The binder, a nanobody, covers a mostly β-strand surface and adjoining loops of an OB domain-containing protein from Candidatus Nanohaloarchaea. Structures and binding outcomes here all come from prediction, and none is measured.

Target: MRNSRILIVASTFLLLLSVSSHEQIKETEIHDIQPQDIGEKLKIRGTVVSFSKYGATTMMTISDNTGILKAVSFDSNKRFSTGQRIEARGKVTMYEGKLEVVIDSVSRV

Starting nanobody: QVQLVESGGGLVQPGRSLRLSCAASGYISDDDVMAWYRQAPGKQRELVASINNDGVTYYADSVKGRFTISRDNGKNTVYLQMNSLKPEDTAVYYCNVDGNVYWGQGTQVTVSS

Folding the sequences together gives this model.
């Protein structure tokens, strides 16, 4: 583990993974999100159909043409209205037996 | 998982009305949004209407003013009142709740003379 050859290879591998990960966040339709995707990062585009704010935490529901999905955002600087088009990036999780996304970034489209 | 059973579809003439019902079983929380979707042959499924627990509604532009979504006091049943039906409303209609991966069989609506 403290072998310098191992550290050099690990550093190069991490750099390549970082670049590849950034360029490969997949735009996904809500109906294609499956339980086996839990832990995966993805992006969705859709319409806000419900929005609630609890301090810095935002709970919203996003609809695209294929489904509806609950999303949790911790970015308190942005507000959204029902009917607004957005792009959300985040990680798929399961809560109370239903899929949702924990958003790490969200923007107006 | 939530299971959905849609009903109330049928064959009707243009300009007539239908009322769809969706019975949901399983756990539905107070934060859940319920929605109606439709899918015409060869087309993608599309959002028609949604309603949250506070009664806030959203409608696709193609149905606004003609369709009304509602839910009962028990919140396990949602309805879609479809007025002034047009041939382009012909589709299988589905309901679902946010994040649920199971879809019901849907109910066929056919608007034709």
């Amino acid at each position: 583990m403290r072998n310098s050859r191992i550290l050099i290879v690990a550093s190069t591998f991490l750099l390549l993974l970082s670049v590849s990960s950034h360029e490969q966040i997949k735009e996904t339709e809500i109906h294609d999100i499956q339980p086996q995707d839990i832990g995966e990062k993805l992006k969705i585009r859709g319409t806000v159909v419900s929005f609630s704010k609890y301090g810095a935490t935002t709970m919203m529901t996003i609809s695209d043409n294929t489904g509806i999905l609950k999303a949790v955002s911790f970015d308190s600087n942005k507000r959204f209205s029902t009917g607004q088009r957005i792009e959300a990036r985040g990680k798929v999780t399961m809560y109370e037996g239903k899929l949702e996304v924990v958003i790490d970034s969200v923007s107006r489209v | 998982q939530v299971q959905l059973v849609e009903s109330g579809g049928g064959l009707v003439q243009p300009g007539r009305s239908l009322r769809l019902s969706c019975a949901a079983s399983g756990y539905i929380s107070d934060d859940d949004v319920m929605a109606w979707y439709r899918q015409a042959p060869g087309k993608q499924r599309e959002l028609v209407a949604s309603i949250n627990n506070d009664g806030v509604t959203y409608y696709a532009d193609s149905v606004k003013g003609r369709f009304t979504i509602s839910r009962d006091n028990g919140k396990n049943t949602v309805y879609l009142q479809m007025n002034s039906l047009k041939p382009e409303d012909t589709a299988v209609y589905y309901c679902n709740v946010d994040g649920n991966v199971y879809w019901g069989q849907g109910t066929q609506v056919t608007v034709s003379s």

Numbering runs sequentially along each chain, with no antibody scheme. Residues belong to the binder unless marked as the target's.

At the start, V33, A35, Y37 and D98 gather around target I68. D32 forms salt bridges with target K70 and K98, and G99 makes backbone hydrogen bonds with target I68 and L99.

## Variant 1: S29N, N96E

S29 in CDR1 grazes target K70 and E96, and N96 in CDR3 grazes target I68. With both substituted, computed binding goes down. The new side chains also make only glancing contact. Framework contacts appear, but G99 loses its backbone bond to target L99, which may outweigh them. The start remains the working design.

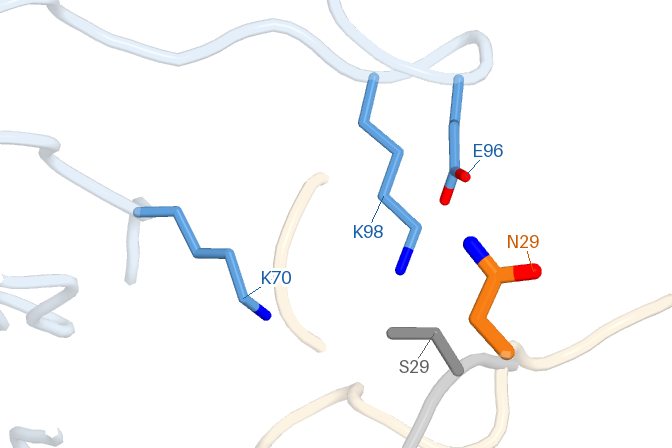
S29N near target K70, E96 and K98, with the old side chain gray, the new one orange and target residues blue. The close-ups each come from a single predicted structure, whose polar contacts are dashed; the description keeps to bonds found in a majority of the models.

## Variant 2: S29M

The small serine at the edge of target K70 and E96 becomes a long, nonpolar methionine. This variant is predicted to bind more weakly and is dropped. M29 rests against target Y95 and E96, and D31 gains a salt bridge to target K70. Again G99 loses its bond to target L99, perhaps a poor trade for peripheral packing.

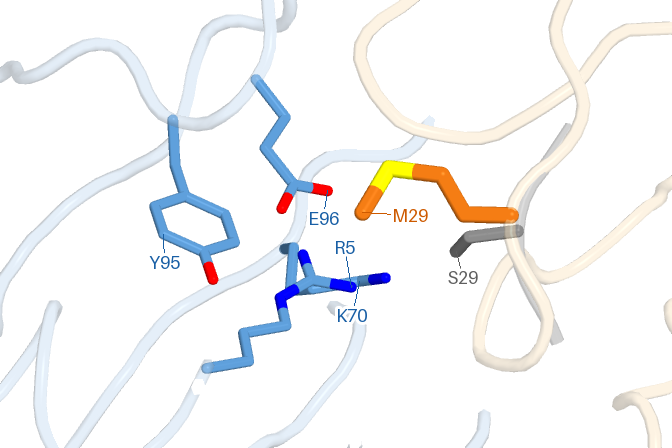
S29M with target K70, Y95 and E96.

## Variant 3: V101I

V101 in CDR3 lies against target L99. Isoleucine here is expected to enhance affinity. It keeps that contact and reaches target P35, although A35 slips off target I68. The extra carbon probably covers more of a nonpolar patch. V101I enters the working design.

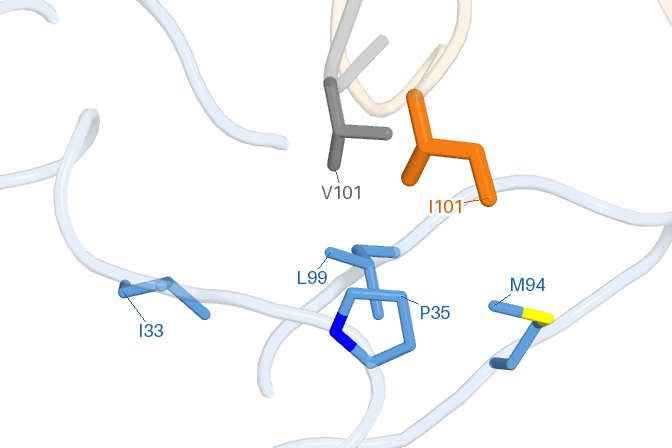
V101I with target I33, P35, M94 and L99.

## Variant 4: V56T, T57A, N100L

In CDR2, V56 leans on target T82 and T57 has no lasting contact; in CDR3, N100 brushes target K98. Computed binding falls sharply, so none is kept. T56 and A57 sit clear of the target, and L100 only skims target I68. V33 and L47 lose their packing against target I68, a plausible cost that cannot be assigned to one substitution.

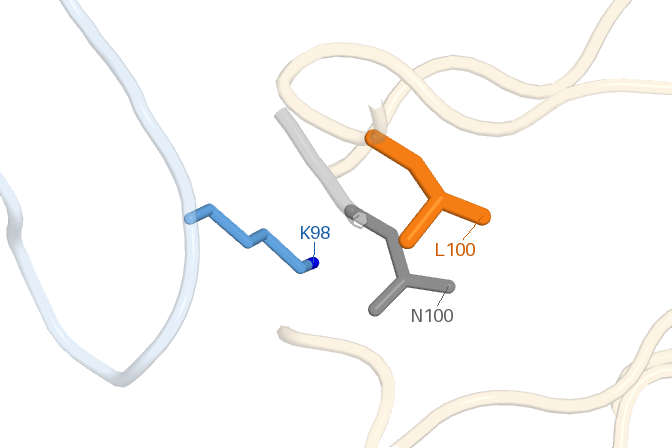
N100L beside target K98.

## Variant 5: V56T, Y58N, N100L

Y58 in CDR2 covers target V49, while V56 meets target T82 and N100 lightly touches target K98. The trio is expected to reduce affinity greatly and is set aside. The binder cannot be placed reliably, leaving no contacts to explain the result.

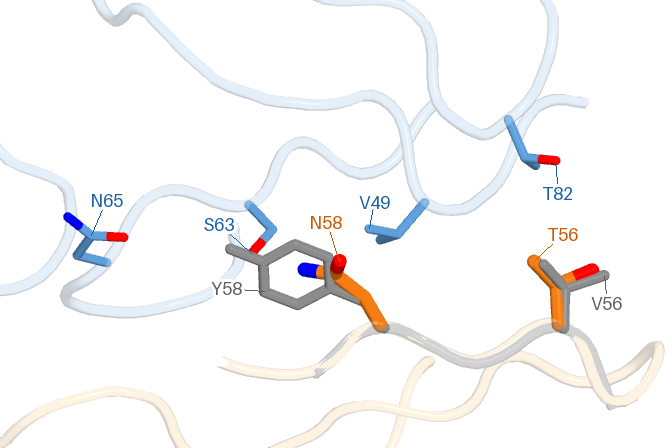
Y58N and V56T laid onto the earlier design's pose, near target V49, S63, N65 and T82.

## Variant 6: Y58N, N100L

The same residues facing target V49 and K98 change, this time with V56 retained. Predicted binding is far weaker, and the pair is discarded. N58 still meets target V49, and L100 makes little contact. D31 gains a salt bridge but loses hydrogen bonds to target Y54 and K70. N100L is common to variants 4 to 6, making it a suspect, though it is never isolated.

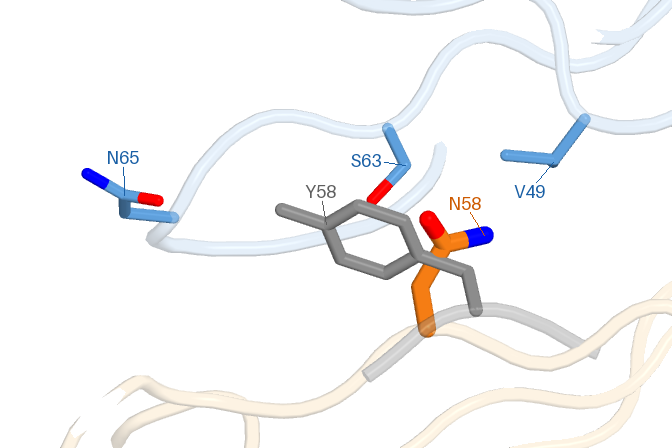
Y58N with target V49, S63 and N65.

## Variant 7: D31L, V97I, G99Q

In the working design, D31 hydrogen-bonds to target S52, Y54 and K70, V97 skims target I68 and K98, and G99 pairs with the backbone of target L99. Computed binding drops steeply, and no dependable placement emerges. Leucine cannot make aspartate's side-chain hydrogen bonds, and glutamine may crowd the backbone pairing, but both explanations are conjecture. Nothing carries forward.

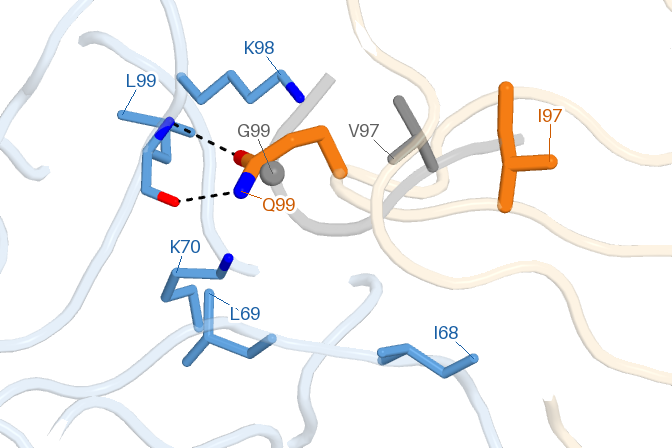
G99Q and V97I near target I68, L69, K70, K98 and L99.

## Variant 8: S29D, D30S, I101D

S29 grazes target K70, D30 has no regular partner, and I101 covers target P35 and L99. The variant is predicted to bind much more weakly and is not adopted. The binder shifts, D29 sits near the like charge of target E96, and D101 leaves the nonpolar patch, just reaching target H31. Repulsion and lost hydrophobic packing could both contribute.

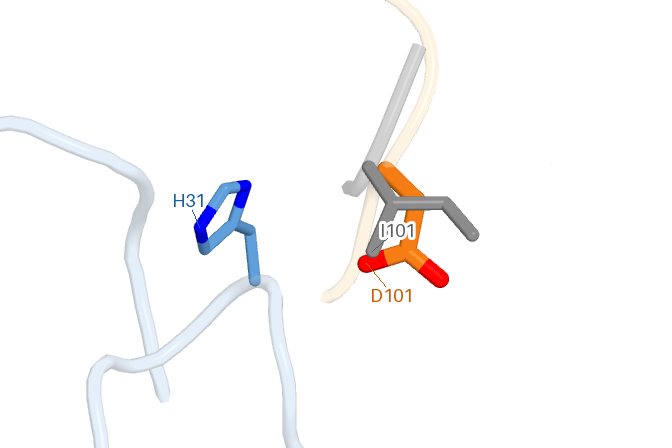
I101D near target H31, with the old binder laid onto the new pose.

## Variant 9: Y27D, Y58L

Y27 in CDR1 brushes target K98, and Y58 rests on target V49. Replacing both is expected to reduce affinity, so the tyrosines stay. D27 gains a backbone hydrogen bond to target K98, while L58 contacts target G83 instead of V49. Hydrogen bonds from D31 to target Y54 and K70, and from D98 to target T61, disappear, suggesting a looser overall fit.

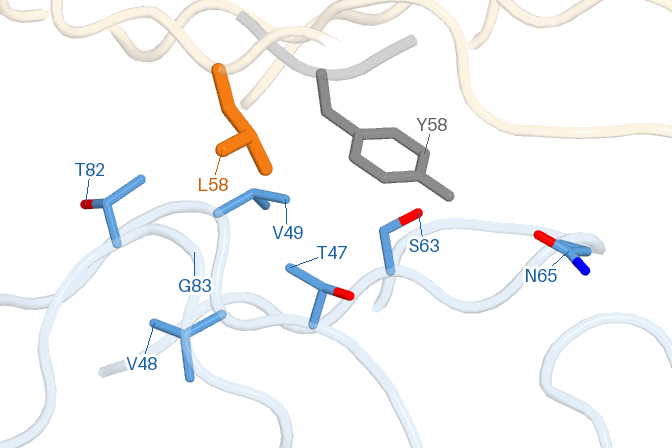
Y58L with target T47, V49, T82 and G83.

## Variant 10: S50R, Y58W

S50 in CDR2 only just reaches target V49 and I68, and Y58 sits over target V49. Computed binding goes up. R50 lies along target V49, S63 and I68 and hydrogen-bonds to target S63, while W58 settles against target N65. The larger side chains probably fill spare room, offsetting the loss of L47's backbone bond to target N65. Both join the working design, their separate contributions unknown.

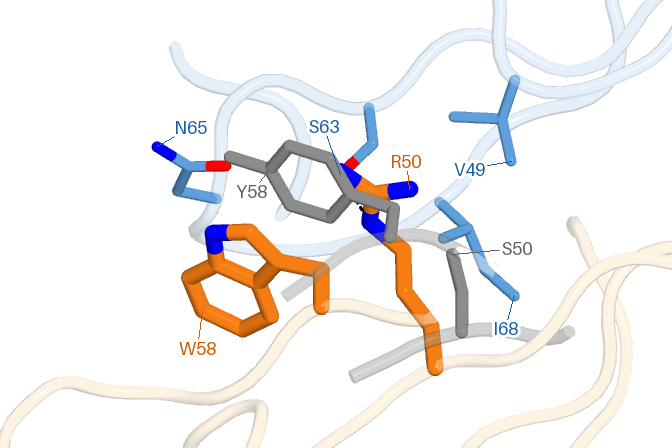
S50R and Y58W with target V49, S63, N65 and I68.

## Variant 11: R50S, V56T, D98P

R50 spans target V49, S63 and I68, and V56 now has no stable contact. D98 in CDR3 lies against target T61, I68 and L69, hydrogen-bonding to target T61 and forming a salt bridge with target K70. The combination is predicted to bind more weakly and is rejected. S50 and T56 make only faint contact, and P98 keeps the packing against target I68 and L69 without the polar bonds. Losses at either 50 or 98 could matter.

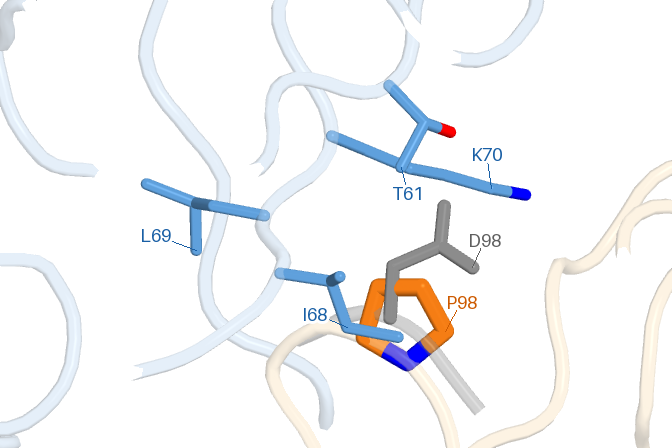
D98P with target T61, I68, L69 and K70.

## Variant 12: R50S, N100L

R50 reaches across target V49, S63 and I68, while N100 skirts target G97 and K98. These substitutions are expected to reduce affinity substantially, and neither is retained. L100 now lies against target K98, but that apparently cannot make up for serine giving up most of arginine's contacts.

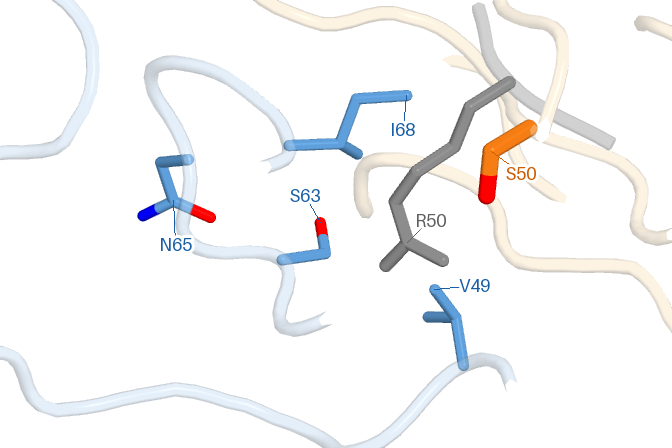
R50S with target V49, S63, N65 and I68.

## Variant 13: V56T, D98P, N100L

V56 is clear of the target, D98 bonds to target T61 and K70, and N100 grazes target G97 and K98. With all three replaced, computed binding goes far down, and the working design stands. The binder's position is too uncertain for contacts to identify a cause.

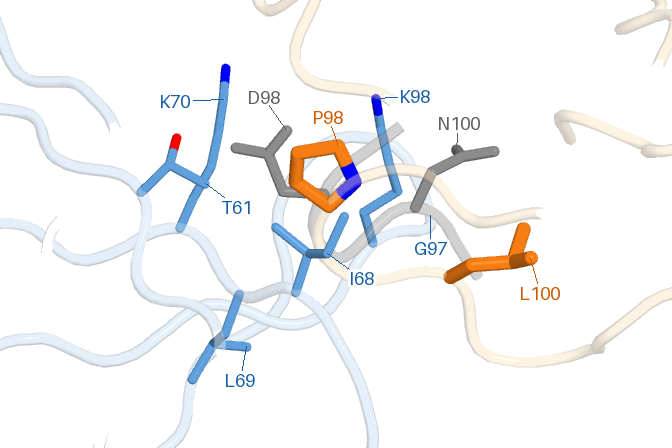
D98P and N100L near target T61, I68, L69, K70, G97 and K98.

## Variant 14: D98P

Only D98, the partner of target T61 and K70, changes. Much weaker binding is predicted, with no trustworthy placement, so the aspartate stays. Proline removes the charge and restricts the backbone, which CDR3 seems not to tolerate while R50 and W58 are present.

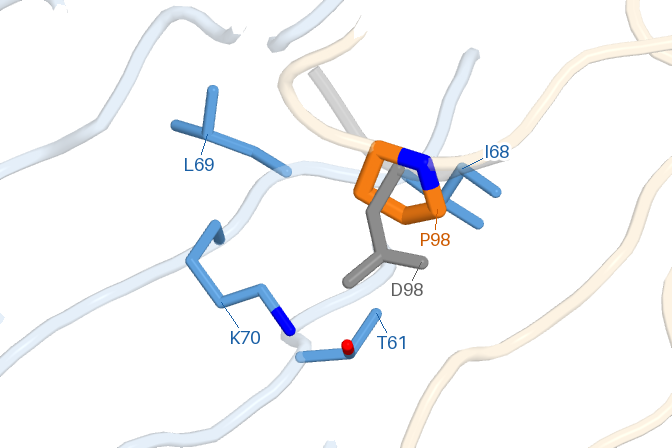
D98P laid onto the earlier design's pose, near target T61, I68, L69 and K70.

## Variant 15: R50S, V56T

R50 contacts target V49, S63 and I68, whereas V56 has no consistent partner. Expected affinity falls markedly, and the pair is dropped. Neither new residue engages the target, W58 leaves target N65, and V33 leaves target V49. Tryptophan may need the arginine beside it. Variant 11, with these substitutions plus D98P, loses less, so proline's effect appears to depend on its surroundings.

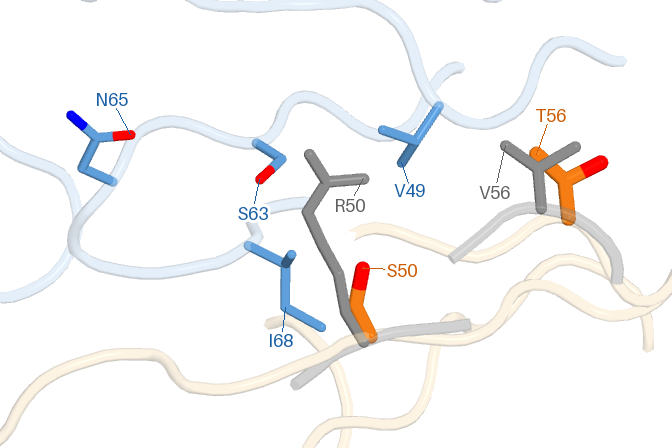
R50S and V56T with target V49, S63, N65 and I68.

## Variant 16: R50S, W58N, D98P

R50 lies across target V49, S63 and I68, W58 rests on target N65, and D98 bonds to target T61 and K70. This variant is predicted to bind more tightly and becomes the working design. S50 makes little contact, N58 meets target V49, and P98 fits against target T61, I68 and L69. L47 regains its backbone bond to target N65 and its packing against target I68. Smaller residues at 50 and 58 may let the binder settle in a way that suits proline, though no single substitution can take the credit.

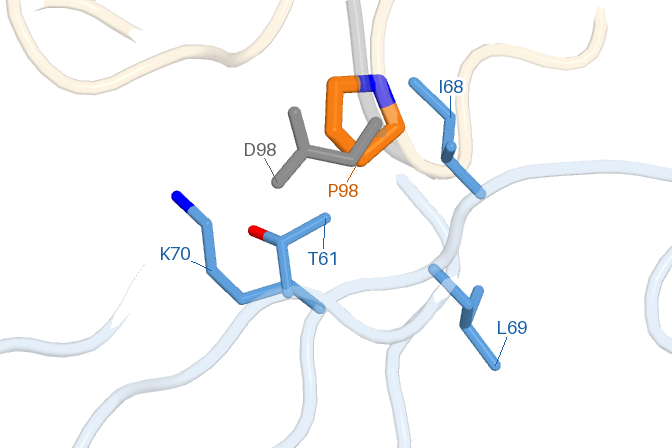
D98P with target T61, I68, L69 and K70.

## The resulting design

Variant 16 is the best overall, carrying Y58N, D98P and V101I relative to the start. Its interface is confidently modelled, and it is predicted to bind far more tightly than the starting nanobody.

Final sequence: QVQLVESGGGLVQPGRSLRLSCAASGYISDDDVMAWYRQAPGKQRELVASINNDGVTNYADSVKGRFTISRDNGKNTVYLQMNSLKPEDTAVYYCNVPGNIYWGQGTQVTVSS

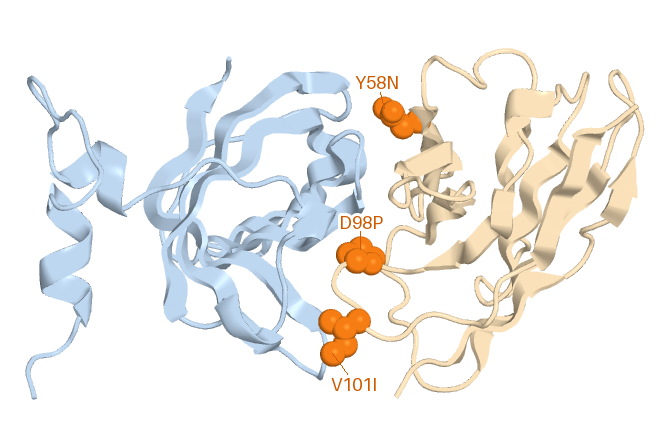
The whole final complex, with the target pale blue, the binder pale orange and side chains that differ from the start as orange spheres.

## What this target wants

The predictions favor nonpolar packing around target I68 from V33, L47 and P98, with Y37 hydrogen-bonding to its backbone. Position 101 suits a hydrophobic side chain over target P35 and L99, where isoleucine is the only gain traced to a single substitution. The favored designs keep acidic D32 opposite target K70 and K98, and G99 paired with the backbone of target L99.

Positions 50, 58 and 98 are best chosen together. R50 and W58 work with D98, but S50 and N58 with P98 fare better still, whereas proline alongside R50 and W58 fares badly.

The predictions disfavor methionine at 29 and, less certainly, an acid near target E96 or a charge at 101. Every variant containing V56T or N100L also has weaker computed binding, so both are best avoided, although neither is tested alone.